The binder covers a patch of helices, with neighbouring loops and strands, on a PadR family transcriptional regulator from an unclassified Vulcanisaeta. It is a nanobody, numbered sequentially along its chain rather than by an antibody scheme. The structures and the effects on binding described here all come from computation, and none is measured.

Target sequence, possibly a single domain: MSQKALNRLMAKLTKENLWIYVVKLLMERPMYGYEIAREVRERFNINITNVGVYVVLYKMERDGLVETFMSDGSKMYRLSRKPWSFG

Starting nanobody: QVQLVESGGGLVQAGGSLRLSCAASRRFFNFLGHAWFRQAPGKEREFVAKIGVIGGSTTYGDSVKGRFTISRDNAEYLVYLQMDSLKPEDTAVYYCAADDKDPDSYRPEDYDYWGQGTQVTVSS

Modelled complex:
């Protein structure tokens, strides 16, 4: 396997599993989106932009894994209190 | 796509005021920090002001502190630069910029998204 192909595989695996790391963070406390992006980079050493984290959070909210609420004039994220569903 | 569009530039007399606006992308507005930079002819791009997302914290360049105010309108997805007590030295093209990471730098190289710029000319 070429180094280029290995690099692409590693990036894909990291992006596909980013939601797991977001869940781990939000199990500790609710967070702002910008804060989640910083924590993901610093604690898990994942190289992702804030826009990239927004896309993950958007999908997680649409899928019912997270919900949002307003705090101090900005949107915060927390794990959904509803039972999780995939269907 | 992150898009930034500046407006409000023009000609103003020294001592006057001008308000610049930056129309920011709706979807990403709350995920990006925003800043203003300026570039005078023959000079490098200079940091003017920065506003964070959380808490709306602000930071100013030394040459504009006390005269310029950066603010956000979260309902309209706008970032403003209120420029008071303008001087001929403030003449420049003003750029709106946004960071897609969390840089603590005042360097233009650390900002990922830029507008086209708006001209401000301060006459004596």
């Amino acid at each position: 396997m070429s180094q280029k192909a290995l690099n692409r595989l590693m990036a894909k695996l990291t992006k596909e599993n980013l939601w797991i790391y977001v869940v781990k963070l939000l199990m500790e406390r609710p967070m702002y989106g910008y804060e989640i992006a910083r924590e993901v980079r610093e604690r898990f050493n994942i190289n992702i932009t804030n826009v990239g984290v927004y896309v993950v959070l958007y999908k997680m909210e649409r899928d019912g894994l997270v919900e949002t609420f307003m705090s101090d004039g900005s949107k915060m994220y927390r794990l959904s209190r509803k039972p999780w569903s995939f269907g | 796509q992150v898009q930034l569009v500046e407006s409000g530039g023009g000609l103003v007399q020294a001592g006057g005021s001008l308000r610049l606006s930056c129309a920011a992308s709706r979807r990403f507005f709350n995920f990006l920090g925003h800043a203003w930079f300026r570039q005078a002819p023959g000079k490098e791009r200079e940091f003017v002001a920065k506003i964070g997302v959380i808490g709306g914290s602000t930071t100013y360049g030394d040459s504009v502190k006390g005269r310029f105010t950066i603010s956000r309108d979260n309902a309209e997805y706008l970032v403003y630069l209120q420029m008071d007590s303008l001087k001929p030295e403030d003449t420049a093209v003003y750029y709106c910029a946004a960071d897609d990471k969390d840089p603590d730098s005042y360097r233009p190289e650390d900002y990922d998204y830029w507008g086209q710029g708006t001209q401000v000319t301060v006459s004596s």

## Mutant 1: N30D

Q: The binder's N30, in CDR1, has no consistent contact with the target. What does N30D do?

A: Predicted affinity rises, and N30D is carried forward. D30 only grazes the target's Y34, S74 and K75. A negative charge near K75 may help, though such light contacts leave the reason uncertain.

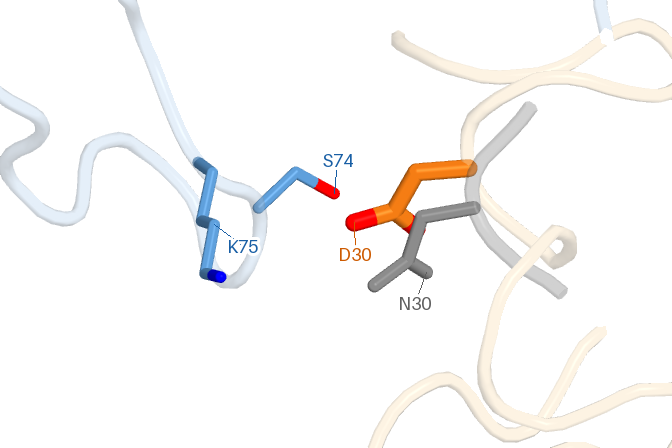
N30D beside target S74 and K75, with the old side chain gray, the new one orange and target residues blue. In every panel, a dashed line is a polar contact in that particular model; the text counts only contacts that most of the models share.

## Mutant 2: F31Q

Q: F31, in the binder's CDR1, packs against target G33, N50, Y54, L57 and Y77, and hydrogen-bonds to N50 through its backbone. How does F31Q fare?

A: Predicted affinity falls sharply, so the running best stands. The model cannot place this mutant reliably. Polar, flexible glutamine is probably a poor substitute for a phenyl ring in this largely hydrophobic pocket.

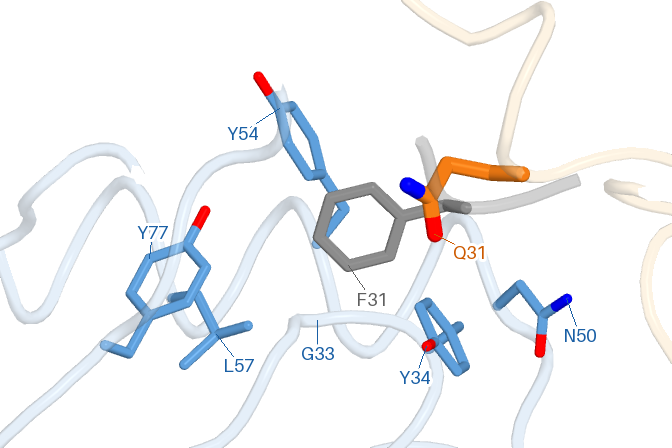
F31Q with target G33, Y34, N50, Y54, L57 and Y77.

## Mutant 3: V53P

Q: In CDR2, the binder's V53 rests against target Y34. What follows from V53P?

A: The mutation raises predicted affinity and joins N30D in the running best. P53 rests on the same tyrosine, so no new contact explains the gain. Proline may stiffen the loop while presenting a compact nonpolar surface to the aromatic ring.

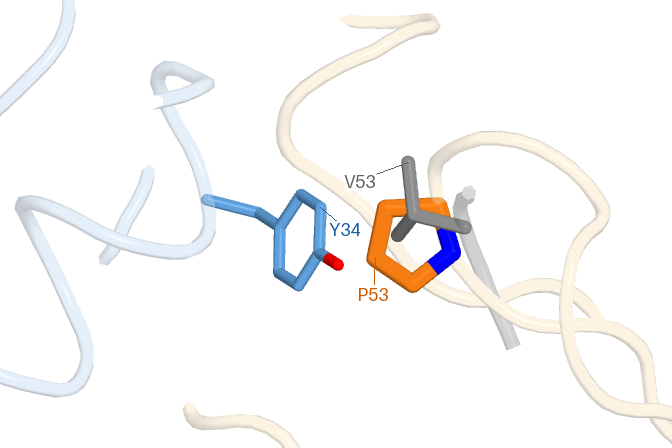
V53P next to target Y34.

## Mutant 4: I54M

Q: The binder's I54, also in CDR2, lies against target Y32, Y34 and S74. What is the effect of I54M?

A: Predicted affinity falls, and isoleucine stays. M54 touches the same residues, so the contacts alone do not account for the difference. Branched isoleucine may fit the tyrosines more snugly than flexible methionine.

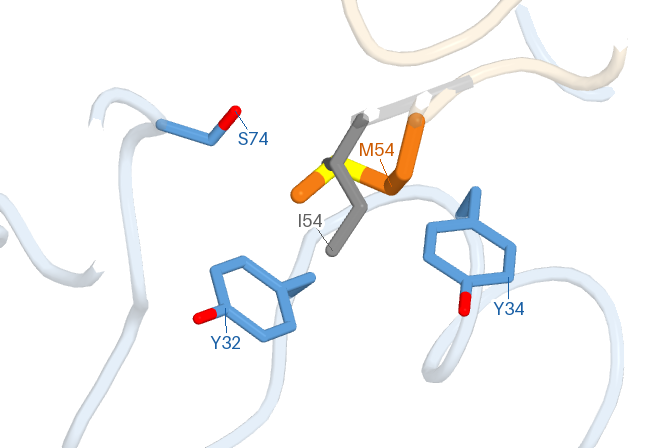
I54M with target Y32, Y34 and S74.

## Mutant 5: D100S

Q: D100, in the binder's CDR3, packs against target T49 and V51. Its side chain hydrogen-bonds to the backbone of N50 and V51, and its own backbone bonds to that of N50. What happens with D100S?

A: There is a fall in predicted affinity, and D100 is retained. S100 holds no lasting contact. Elsewhere, binder Y113 settles against target V51, while binder F31 loses contact with target V53. Aspartate likely caps the exposed backbone NH groups at the start of a target helix, a job that short, uncharged serine does less well.

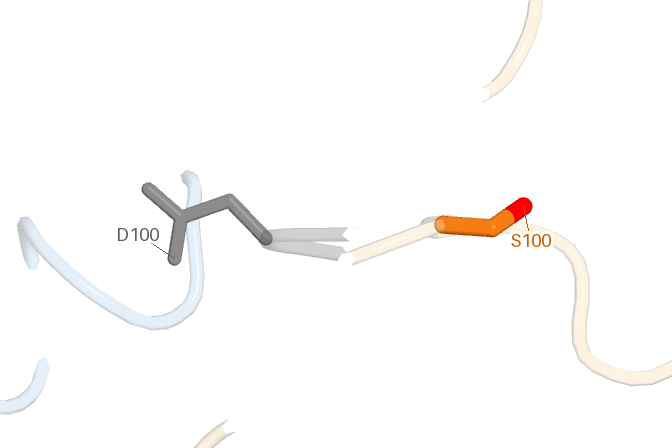
D100S, with the old binder overlaid on the new pose and no target residue within drawing range.

## Mutant 6: D100Y

Q: Binder D100 still sits against target T49 and V51, bonded to the backbone of N50 and V51. What does D100Y do?

A: Predicted affinity falls steeply, leaving the running best unchanged. No dependable bound arrangement emerges. Tyrosine removes the carboxylate and probably brings too much bulk for a site so close to the target's backbone.

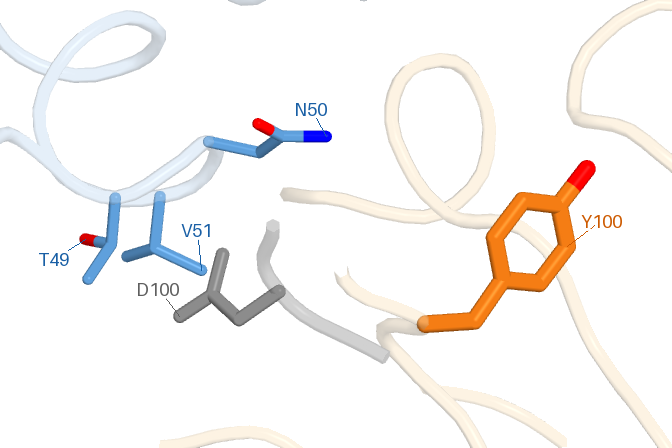
D100Y overlaid on the earlier design's pose, with target T49, N50 and V51.

## Mutant 7: F28N

Q: The binder's F28, in CDR1, packs against target V51 and Y54. How does F28N compare?

A: A large fall in predicted affinity keeps F28 in place. The mutant's position on the target is uncertain. Small, polar asparagine presumably cannot cover the valine and tyrosine as a hydrophobic ring does.

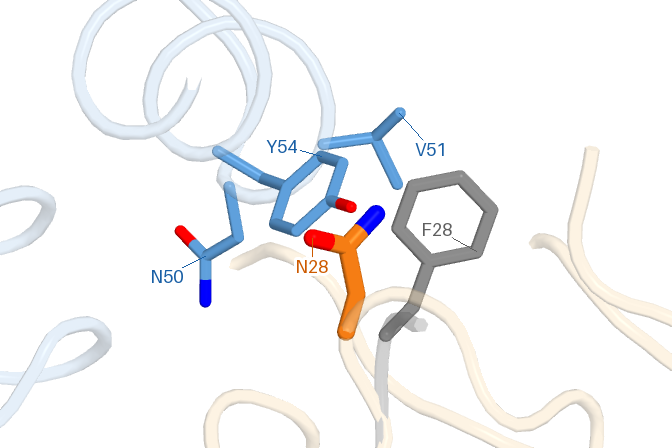
F28N overlaid on the earlier design's pose, with target N50, V51 and Y54.

## Mutant 8: F31W and L32G

Q: In the binder's CDR1, F31 contacts target G33, N50, V53, Y54, L57 and Y77, with a backbone hydrogen bond to N50, while L32 brushes N50 and V51. What do F31W and L32G do together?

A: Predicted affinity falls a long way, and neither mutation is kept. The model finds no convincing placement. Tryptophan may overfill the pocket and glycine may loosen the loop, but their effects cannot be separated here.

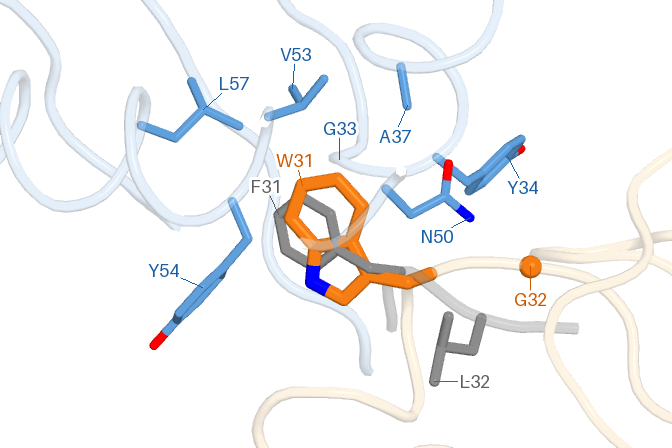
F31W and L32G with target G33, Y34, A37, N50, V53, Y54 and L57.

## Mutant 9: K101R and D102Q

Q: In the binder's CDR3, K101 lightly touches target R41, N47, T49 and N50. D102 forms a salt bridge with R41 and a hydrogen bond to N50. What comes of pairing K101R with D102Q?

A: Predicted affinity rises, and both mutations enter the running best. R101 hydrogen-bonds to N47, packs against T49 and bonds to R41 through its own backbone. Q102 lies against Y34 and N50, hydrogen-bonding to N50 and to the backbone of Y34. This wider network seems to outweigh the lost salt bridge, though the credit belongs to the pair.

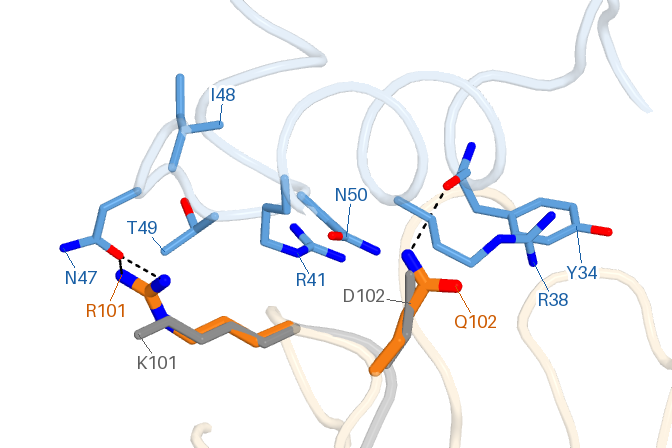
K101R and D102Q with target Y34, R38, R41, N47, I48, T49 and N50.

## Mutant 10: P53L and R101K

Q: Binder P53 in CDR2 rests on target Y34, while R101 in CDR3 bonds to R41 and N47 and packs against T49. How do P53L and R101K fare together?

A: Predicted affinity falls heavily, so both are discarded. L53 still rests on Y34, but K101 makes no stable contact. Binder Q102 also loses both hydrogen bonds and its packing against N50. This suggests that lysine fails to support the CDR3 network despite its similar charge, although P53L may share the blame.

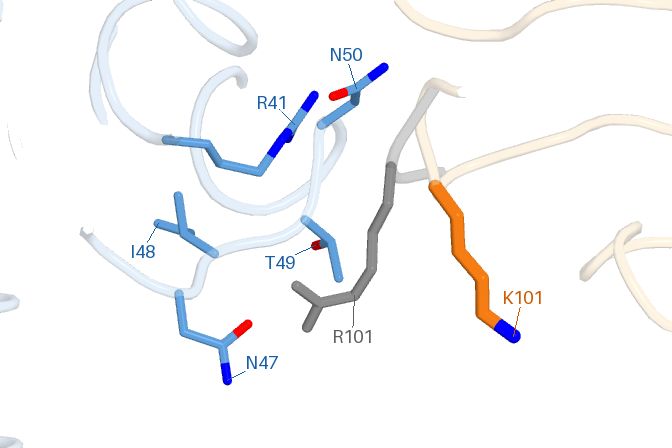
R101K with target R41, N47, I48, T49 and N50.

## Mutant 11: R101G

Q: Binder R101 contacts target R41 through its backbone, and also touches N47 and T49. What does R101G do on its own?

A: The fall in predicted affinity is large, and arginine remains. G101 only skims R41 and N50. Binder D100 now packs against N50 but loses its backbone-to-backbone bond there, and Q102 loses both hydrogen bonds. Arginine therefore appears to hold its neighbours in position as well as making its own contacts.

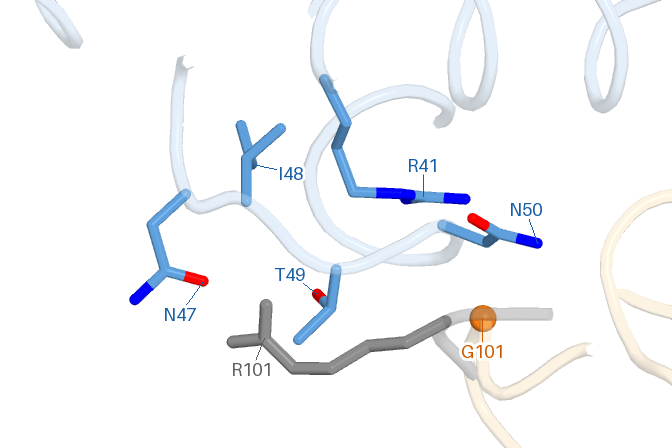
R101G with target R41, N47, I48, T49 and N50.

## Mutant 12: Q102W

Q: The binder's Q102 packs against target Y34 and N50, with hydrogen bonds to N50 and the Y34 backbone. What is the result of Q102W?

A: Predicted affinity falls markedly, and the running best keeps Q102. W102 retains only the packing against Y34. The site seems to favor a slender polar side chain that can bond to both partners over a broad ring.

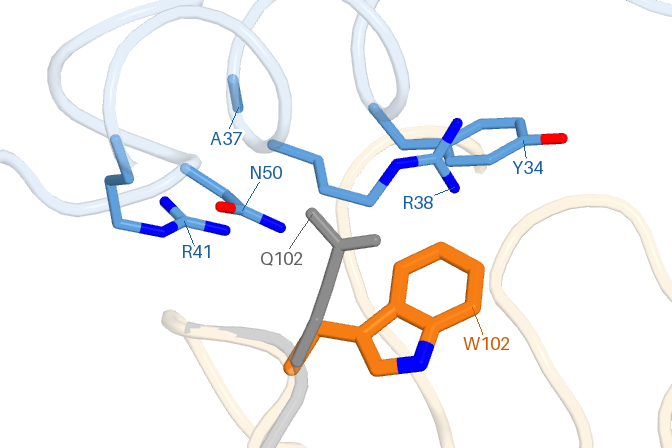
Q102W with target Y34, A37, R38, R41 and N50.

## Mutant 13: D100S

Q: Now alongside R101 and Q102, binder D100 makes the same contacts with target T49, N50 and V51. What does D100S do in this setting?

A: Predicted affinity falls far below that of the running best, so D100 stays. S100 keeps only the backbone-to-backbone bond with N50. Binder R101 loses its bond to R41, and Q102 loses its bond and packing with N50. The newer CDR3 contacts apparently depend on the aspartate as an anchor.

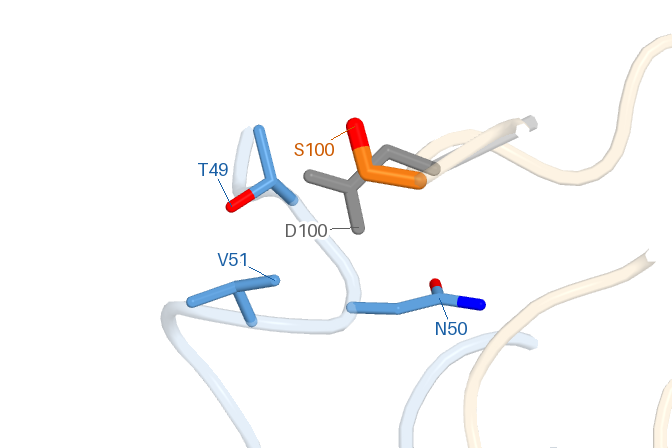
D100S with target T49, N50 and V51.

## Mutant 14: F31H and L32S

Q: Binder F31 sits among target G33, N50, Y54, L57 and Y77, its backbone bonded to N50, and L32 just reaches N50 and V51. What happens with F31H and L32S?

A: Together they cause a steep fall in predicted affinity and are dropped. The bound arrangement cannot be modelled with confidence. Histidine keeps a ring but is smaller and more polar, which may suit the pocket poorly. Losing leucine could matter too.

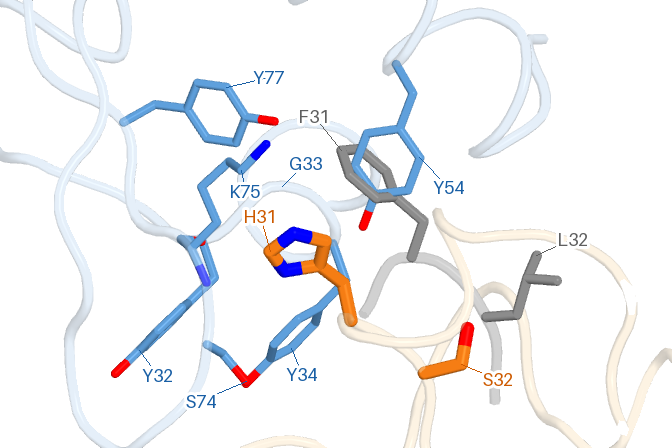
F31H and L32S with target Y32, G33, Y34, Y54, S74, K75 and Y77.

## Mutant 15: I54H

Q: The binder's I54 now packs against target Y32 and Y34. How does I54H fare?

A: Predicted affinity falls, and I54 is retained. H54 hydrogen-bonds to Y32 and S74 and packs against Y32, Y34 and D72, so a richer set of contacts does not explain the result. The new bonds may not repay the cost of stripping water from polar groups and losing isoleucine's fit.

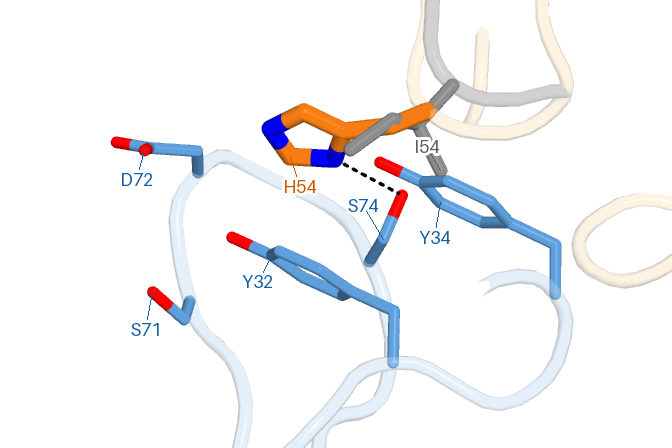
I54H with target Y32, Y34, S71, D72 and S74.

## Mutant 16: Y113W

Q: Y113, in the binder's CDR3, makes only glancing contact with target V51. What does Y113W do?

A: Predicted affinity falls, so tyrosine stays. W113 touches V51 just as lightly, and binder D100 gains a hydrogen bond to T49. The contacts offer no clear reason for the loss.

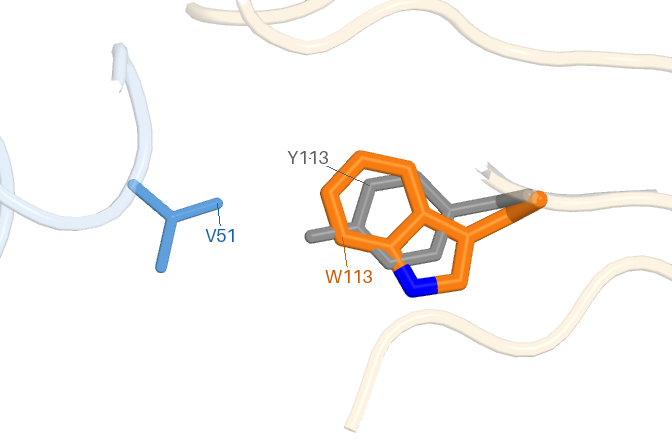
Y113W near target V51.

## The overall best design

Mutant 9 is the overall best, carrying N30D, V53P, K101R and D102Q. Its predicted affinity is far above that of the starting nanobody, and its interface is modelled with moderate confidence. In this model, binder D30 packs against and hydrogen-bonds to target S74.

Final nanobody: QVQLVESGGGLVQAGGSLRLSCAASRRFFDFLGHAWFRQAPGKEREFVAKIGPIGGSTTYGDSVKGRFTISRDNAEYLVYLQMDSLKPEDTAVYYCAADDRQPDSYRPEDYDYWGQGTQVTVSS

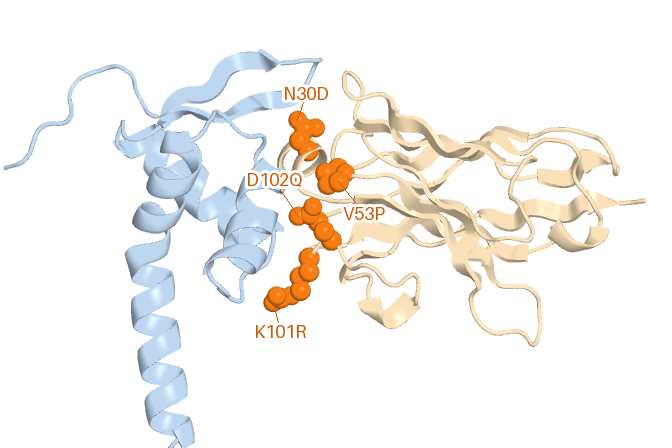
The whole final complex, with the target pale blue, the binder pale orange and side chains that differ from the start as orange spheres.

## What this target wants from a binder

The predictions favor phenylalanine at binder positions 28 and 31, covering the hydrophobic surface around target V51, Y54, L57 and Y77. Binder R27 also packs against Y54 but is untested. Nearby, D30 is preferred to asparagine beside target S74 and K75. In CDR2, compact nonpolar P53 and I54 suit target Y32 and Y34.

In CDR3, the predictions favor an interdependent polar trio: D100 against the backbone of target N50 and V51, R101 reaching R41, N47 and T49, and Q102 bridging Y34 and N50.

They argue against polar replacements for either phenylalanine, serine or tyrosine at 100, glycine at 101, methionine or histidine at 54, and tryptophan at 102 or 113. Changing 31 and 32 together, or 53 and 101 together, is also disfavored in the combinations tried.